MraZ is a bacterial transcriptional regulator, and the version targeted here comes from Bacteroidota. The site is a mostly helical surface, with some strands and loops, that mixes hydrophobic and charged side chains.

Target sequence: MTGFIGEYHCKLDAKGRLSLPADMRKQLSPDDADSFVISRGVDDCLSLYTMSEWDRVMEKLRSLNRFKAKDRKFARMFQKGATKLSLDSSGRLLFPKALMGWAGIQKDIVLVANVDLWEVWDKKRYEELLDSDWEEFEGLAAEVMGDGDDE

The starting design is a 64-residue minibinder with two helices: SEEEEFKRMARRLMRRYRALKERAKRNKNSPEARRALARLRRSFRYVLFRYEIYRRLEEAKDEQ

In silico complex, binder last:
């Protein structure tokens, strides 16, 4: 599966809606073109899932709900505040205020691809991310690899 | 397997990181280098998140 590509600098309109860029919409399959799920991000941002990707993740999380209490708690934390969104007739999404507050989103937004989903960032927070320490990244990479000796 | 897919993705991101680190020796604060590092960091965080879901499912299956 090819991932999404792009970084778009956007503004909310007077009613707090975000217009999705045309180049982003072109990357969506017809089955994913109109509806999304917005949730808290892995980082200090929001995650905007296509319905296809959300369904894949939720299938796995529902399996966890049948097991131990710790796994059910993990699944509930992932789902907390997640909200289905649909594009209006003008191609805009209205994000829930609670999620925007959590992410610190005011007006200026960076909408950026991340593998199989999109992230919605407050512009100031996104620019602060660009000040990240190179050594911090090495620690993060080690968590995924466990071994950095191949390739 | 799904685990091997996550590990392949992580290896690819690590190769890109090493290449970026080498290119950035002379201009590590350039807008291009910082933006590329931010993309890699975000991708690793997402891979970690998905890998955690996978690991929990495997532990739960083994205990059944």
């Amino acid at each position: 599966m090819t991932g999404f590509i792009g970084e778009y600098h956007c503004k909310l309109d007077a009613k707090g809606r975000l217009s999705l860029p045309a180049d982003m919409r072109k990357q969506l399959s017809p089955d994913d073109a109109d509806s999304f799920v917005i949730s808290r991000g892995v980082d200090d941002c929001l995650s905007l899932y296509t319905m296809s990707e959300w369904d894949r993740v939720m299938e796995k999380l529902r399996s966890l709900n049948r097991f131990k209490a710790k796994d059910r708690k993990f699944a509930r934390m992932f789902q907390k505040g997640a909200t289905k969104l649909s594009l209006d007739s003008s191609g805009r999404l209205l994000f829930p205020k609670a999620l925007m507050g959590w992410a610190g989103i005011q007006k200026d937004i960076v909408l950026v691809a991340n593998v199989d989903l999109w992230e919605v960032w407050d512009k100031k927070r996104y620019e602060e991310l660009l000040d990240s320490d190179w050594e911090e990244f090495e620690g993060l990479a080690a968590e995924v690899m466990g071994d950095g000796d191949d390739e | 397997s799904e685990e091997e897919e996550f590990k392949r993705m992580a290896r690819r991101l690590m190769r890109r990181y090493r290449a970026l680190k080498e290119r950035a020796k002379r201009n590590k604060n350039s807008p291009e280098a910082r933006r590329a590092l931010a993309r890699l960091r975000r991708s690793f965080r997402y891979v970690l998140f998905r890998y955690e879901i996978y690991r929990r499912l495997e532990e739960a299956k083994d205990e059944q």

Every structure and every effect described here is computed from predicted complexes, not measured. Each variant is built on, and compared with, the template, meaning the best design so far. Mutations always refer to the binder.

## Variant 1: An aromatic on each helix

Problem: Could Y17F+F44M cost the binder some of its predicted grip? The starting design has no reliable placement on MraZ, so neither residue has known contacts.

Solution: No, the modelled grip stays about the same. The variant is just as hard to place, and the template stands.

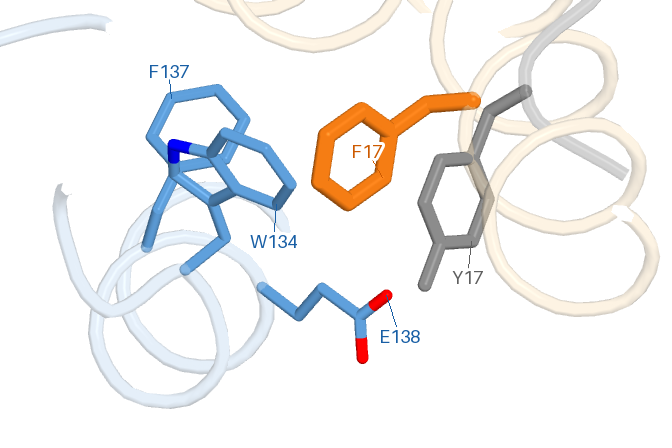
Y17F near target Trp134, Phe137 and Glu138, with the old side chain in gray, the new in orange and target residues in blue. In every panel, a dashed line is a polar contact in that particular model; a bond that most other predictions lack is treated as absent in the text.

## Variant 2: Two arginines and a phenylalanine

Problem: What does R15E+R45F+F49M do to the computed strength of the complex? Position 15 is on the first helix and the others on the second, with contacts still unknown.

Solution: It weakens it in the prediction. No convincing arrangement emerges to explain why, and the variant is dropped.

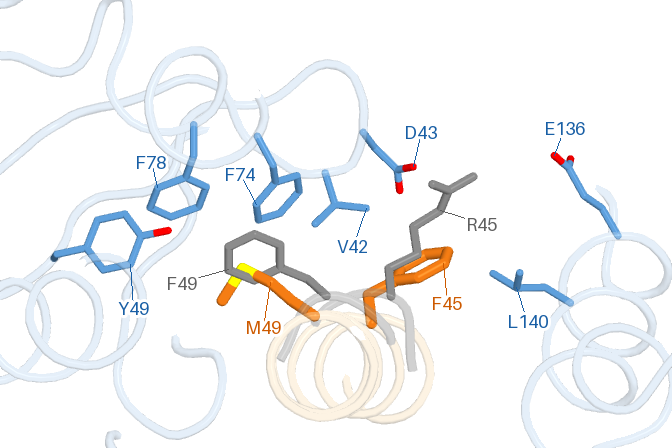
R45F and F49M with target Val42, Asp43, Phe74, Phe78 and Leu140.

## Variant 3: Three charged residues

Problem: Could E2Y+K21M+R56N boost predicted affinity? It removes two charges from the first helix and one from the second, none with established partners.

Solution: No, it likely reduces binding. The model again cannot place the binder, so the cause is unclear and the template stays.

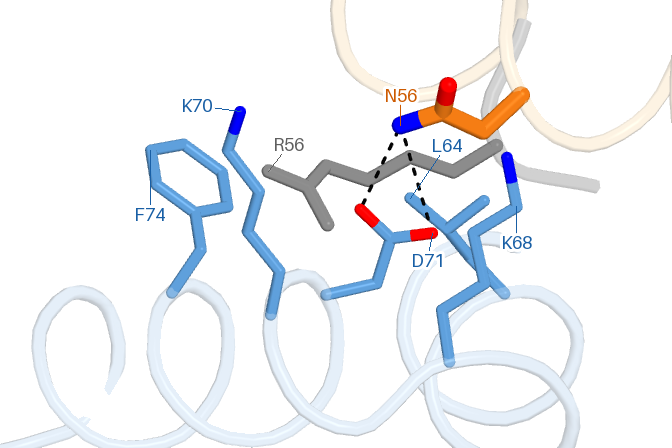
R56N with target Leu64, Asp71 and Phe74.

## Variant 4: The middle of the second helix

Problem: True or false: S43E+R45K would cost the binder some predicted binding. Ser43 and Arg45 have no dependable contacts to go on.

Solution: False; predicted binding rises, and this becomes the template. The binder now settles into a defined position. Its Lys45 forms a salt bridge with target Asp43 and rests against Leu140, while its Glu43 only grazes target Asn114 and Val115. Lysine may suit that acidic spot, though the two mutations cannot be separated.

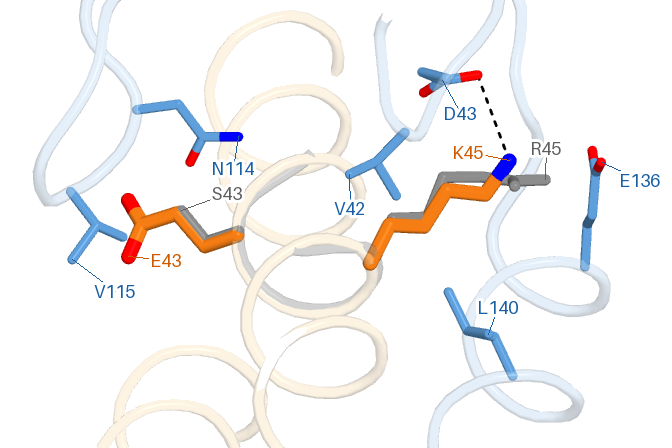
R45K and S43E with target Asp43, Asn114, Val115 and Leu140.

## Variant 5: Position 42

Problem: Should I prioritize R42Y on predicted binding? Binder Arg42, on the second helix, lies against target Val112, Trp121 and Leu129 and pairs with Glu119. It hydrogen-bonds to the backbone of target Ala113, and its own backbone bonds to Asn114.

Solution: No, deprioritize it; predicted binding falls sharply, and the binder loses its defined position. Arginine offers a long hydrocarbon stem tipped with positive charge and hydrogen-bond donors, a combination that rigid, neutral tyrosine probably cannot replace.

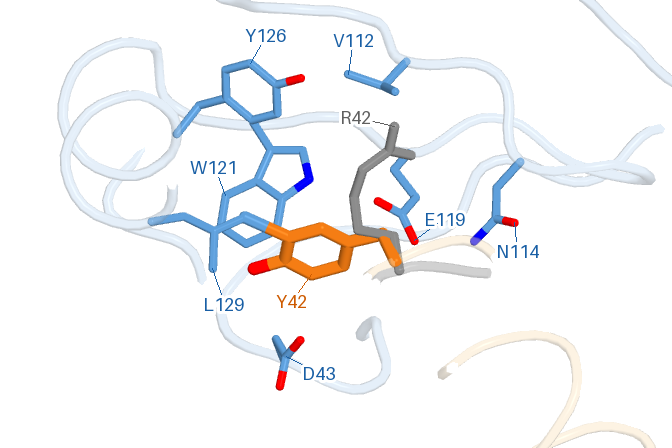
R42Y with target Val112, Asn114, Glu119, Trp121 and Leu129.

## Variant 6: Position 10

Problem: If we introduced A10I, should we expect the binder to improve? Ala10, on the first helix, touches target Met145.

Solution: No, expect no meaningful change. Ile10 also reaches target Val144, but binder Met14 loses Met145, so the contacts may simply be redistributed. The template keeps alanine.

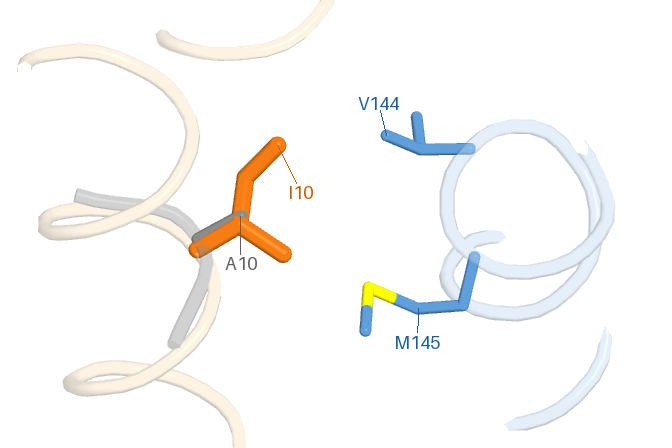
A10I with target Val144 and Met145.

## Variant 7: Positions 17 and 56

Problem: Could Y17F+R56N loosen the predicted grip? Binder Tyr17 lies against target Trp134, Phe137 and Glu138, hydrogen-bonding to the last. Binder Arg56 touches target Leu64 and Phe74 and pairs with Asp71.

Solution: Yes, the modelled grip loosens, and the placement becomes uncertain. Phenylalanine lacks the hydroxyl and asparagine lacks the charge, so either loss could matter. The variant is set aside.

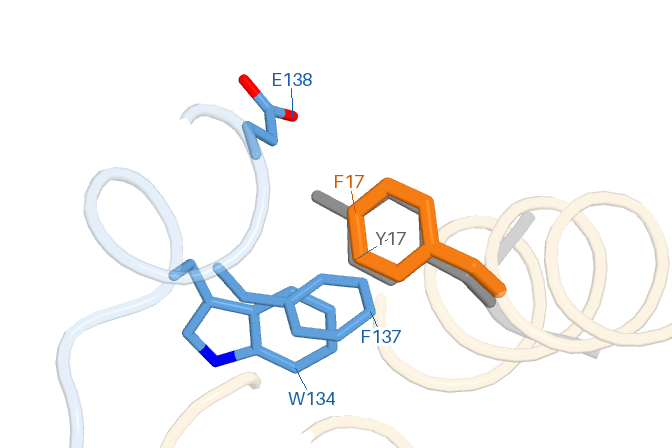
Y17F with target Trp134, Phe137 and Glu138.

## Variant 8: Positions 41 and 44

Problem: What does R41E+F44I do to the computed strength of the complex? Binder Arg41 pairs with target Asp43 and touches Leu129 and Phe137, while binder Phe44 covers target Phe137 and Val144.

Solution: The prediction weakens, with no dependable arrangement, so the template stands. Glutamate may be repelled by target Asp43 and Glu136, and short, branched isoleucine may fit poorly.

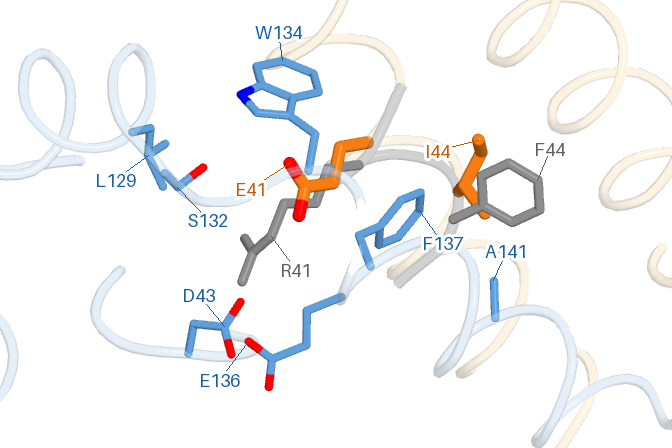
R41E and F44I with target Asp43, Leu129, Glu136 and Phe137.

## Variant 9: Along the second helix

Problem: Could R42Y+L48E+E52D boost predicted affinity? Besides Arg42's network around target Glu119, this alters binder Leu48, which touches target Val144, and Glu52, which touches target Phe74.

Solution: No, it likely reduces binding greatly, and the model cannot place the variant, which is discarded. R42Y alone causes a large drop, so we learn little about the other two mutations.

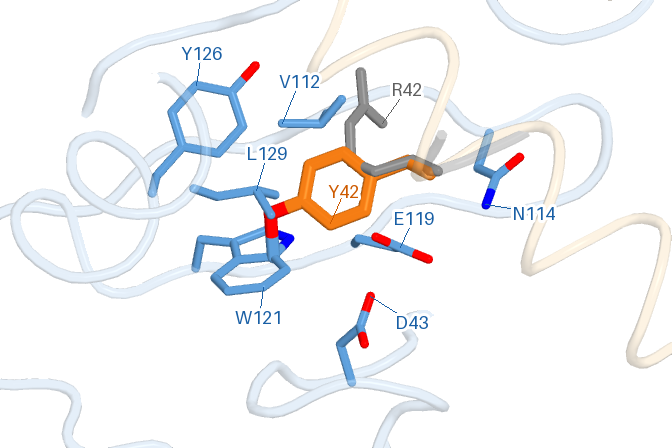
R42Y with target Val112, Glu119, Trp121 and Leu129.

## Variant 10: Positions 17, 53 and 57

Problem: True or false: Y17F+I53L+L57A would cost predicted binding. Binder Tyr17 hydrogen-bonds to target Glu138, Ile53 touches target Lys60, Leu61 and Phe74, and Leu57 touches target Lys60, Ser63 and Leu64.

Solution: False; it gains predicted binding and becomes the template. Phe17 keeps the ring contacts without the hydrogen bond, Leu53 additionally reaches target Val57, and Ala57 only skims its neighbours. This end of the second helix may seat better, though no one mutation can be credited. With Y17F tolerated here, R56N looks the likelier problem in variant 7.

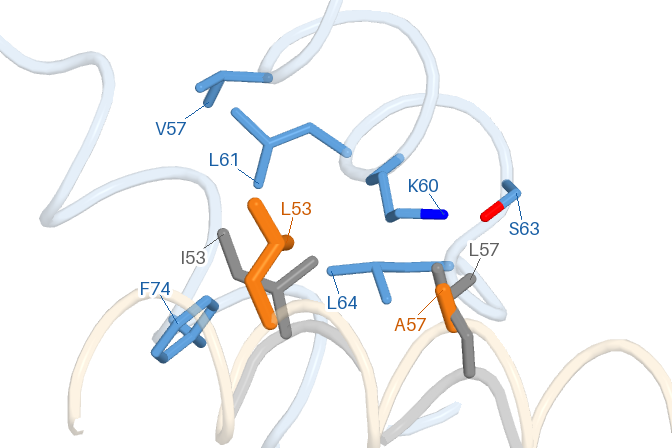
I53L and L57A with target Val57, Lys60, Leu61, Leu64 and Phe74.

## Variant 11: Positions 17 and 42

Problem: Should I prioritize F17H+R42A on predicted binding? Binder Phe17 sits against target Trp134, Phe137 and Glu138, and Arg42 reaches Glu119 beside Trp121.

Solution: No, predicted binding falls, so the template stays. His17 touches the same residues, but Ala42 retains only the backbone hydrogen bond to target Asn114. Losing the arginine side chain is the likelier cause, although the more polar histidine may contribute.

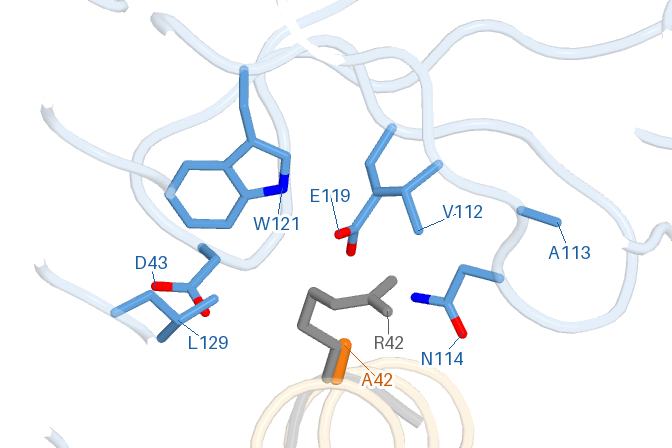
R42A with target Ala113, Asn114, Glu119 and Trp121.

## Variant 12: Three glutamates

Problem: If we introduced F49E+L53E+R56E, should we expect improvement? Binder Phe49 touches target Val42, Phe74 and Phe78. Leu53 meets target Val57, Lys60, Leu61 and Phe74, and Arg56 touches Phe74 while pairing with target Asp71.

Solution: No, expect a steep decline, with no trustworthy placement. The rejected variant probably pays both for pushing charges into a hydrophobic patch and for facing Asp71 with another acid.

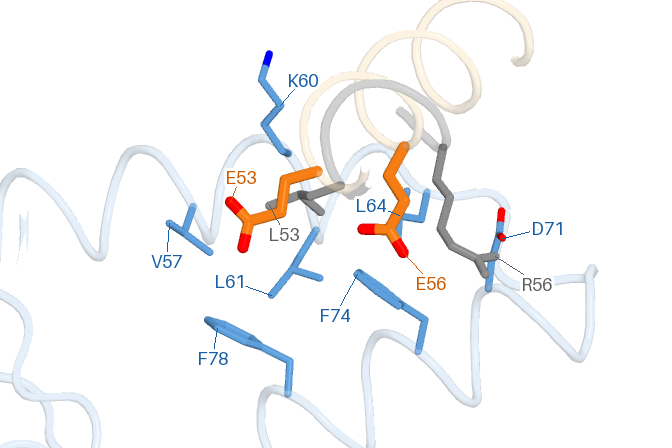
L53E and R56E, laid onto the template's pose, with target Val57, Leu61, Asp71 and Phe74.

## Variant 13: The connecting loop

Problem: Could K28P cost the binder some predicted grip? Lys28, in the loop between its helices, touches target Trp134.

Solution: No, the modelled grip stays about as before. Pro28 also touches Trp134, suggesting that this contact needs no charge. The template keeps lysine.

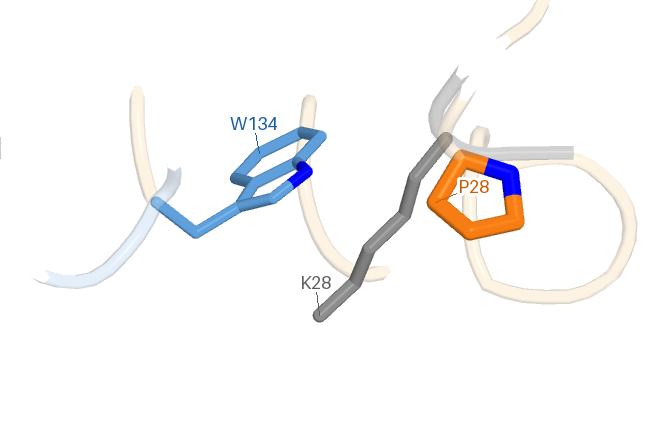
K28P with target Trp134.

## Variant 14: Position 44

Problem: What does F44M do to the computed strength of the complex? Binder Phe44 lies against target Phe137, Ala141 and Val144.

Solution: It strengthens the predicted complex, giving a new template. Met44 trades target Val144 for Leu140, while binder Val47 and Tyr51 pick up Val144. Flexible methionine may let the helices nest better. Variant 1 shows no gain from this mutation alongside Y17F, perhaps because that binder has no settled position to refine.

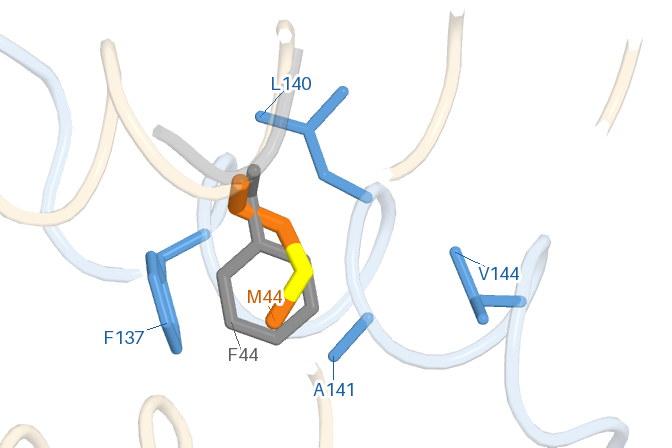
F44M with target Phe137, Leu140, Ala141 and Val144.

## Variant 15: Position 38

Problem: Could A38V boost predicted affinity? Ala38, early in the second helix, touches target Leu129 and Leu130.

Solution: No, binding likely stays level. Val38 meets the same leucines, while binder Arg41 and Arg42 give up some packing. The extra bulk seems to buy nothing, and alanine stays.

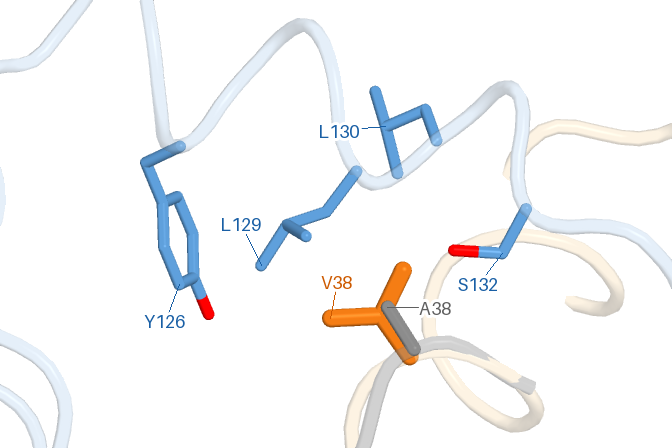
A38V with target Leu129 and Leu130.

## Variant 16: Positions 41, 42 and 49

Problem: True or false: R41T+R42Y+F49W would cost predicted binding. Binder Arg41 pairs with target Asp43 and Glu136, Arg42 pairs with target Glu119, and Phe49 touches target Val42, Phe74 and Phe78.

Solution: True, much predicted binding is lost, and the template stands. Thr41 touches target Trp134 and Phe137, and Trp49 exchanges target Phe74 for Met77. Tyr42 rests on target Asp43 and Trp121 without arginine's polar bonds. Given variant 5, R42Y is the main suspect, even though binder Arg39 takes over Glu119.

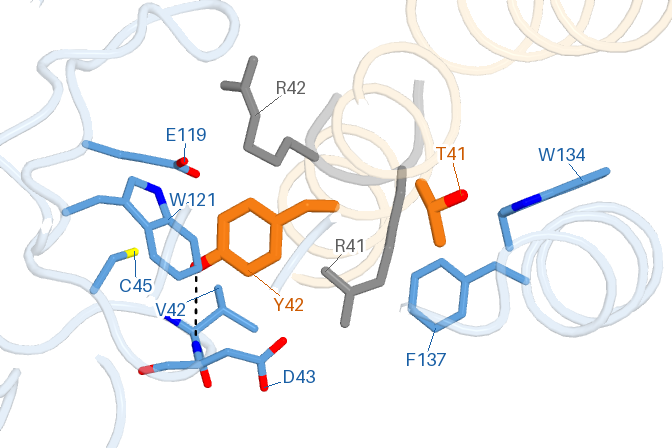
R42Y and R41T with target Asp43, Glu119, Trp121, Trp134 and Phe137.

## Variant 17: Positions 41, 52 and 54

Problem: Should I prioritize R41I+E52K+Y54W on predicted binding? Binder Arg41 pairs with target Asp43 and Glu136 and touches Leu129. Glu52 touches target Phe74, and Tyr54 makes no consistent contact.

Solution: Yes, predicted binding rises, and this becomes the template. Ile41 lies against target Glu136 and Phe137. Lys52 keeps Phe74 and adds a salt bridge to target Glu143, while Trp54 still has no regular partner. Hydrophobic packing and better charge matching may both help, but neither is tested alone.

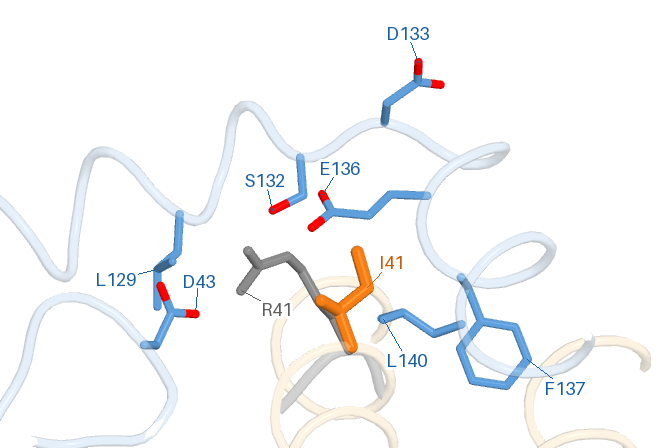
R41I with target Asp43, Leu129, Glu136 and Phe137.

## What MraZ wants from a binder

Variant 17 is the best design overall, with a confidently modelled interface and far better predicted binding than the start. It carries Y17F+R41I+S43E+F44M+R45K+E52K+I53L+Y54W+L57A.

Final sequence: SEEEEFKRMARRLMRRFRALKERAKRNKNSPEARRALARLIREMKYVLFRYKLWRRAEEAKDEQ

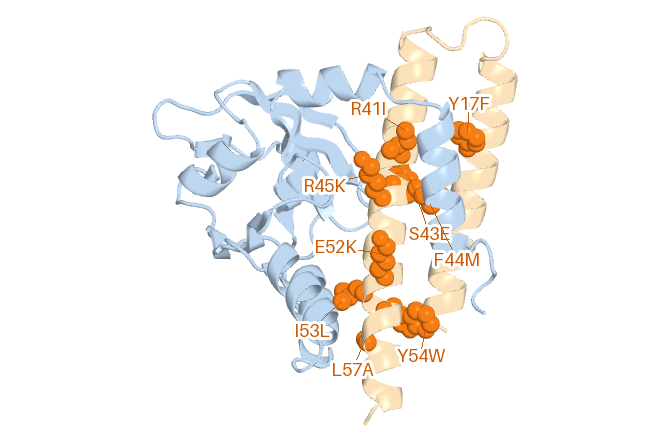
The whole final complex, with the target in pale blue, the binder in pale orange and side chains that differ from the start as orange spheres.

The predictions most clearly favor arginine at binder position 42, packed against target Trp121 and paired with Glu119. They also favor positive charges facing other target acids: Lys45 at Asp43 and Glu136, Lys52 at Glu143, and Arg56 at Asp71, although these are only tested in combinations.

Two hydrophobic surfaces carry much of the remaining modelled interface. Binder Phe17, Ile41 and Met44 cover the target helix running from Trp134 to Ala141, with methionine preferred over phenylalanine at 44. Binder Phe49 and Leu53 cover the patch around target Phe74.

The predictions argue against replacing Arg42, removing the charge at 56, or putting acids at 41, 49, 53 and 56, with only the tyrosine at 42 tested alone. Extra bulk at 10 or 38, or proline at 28, offers no expected gain.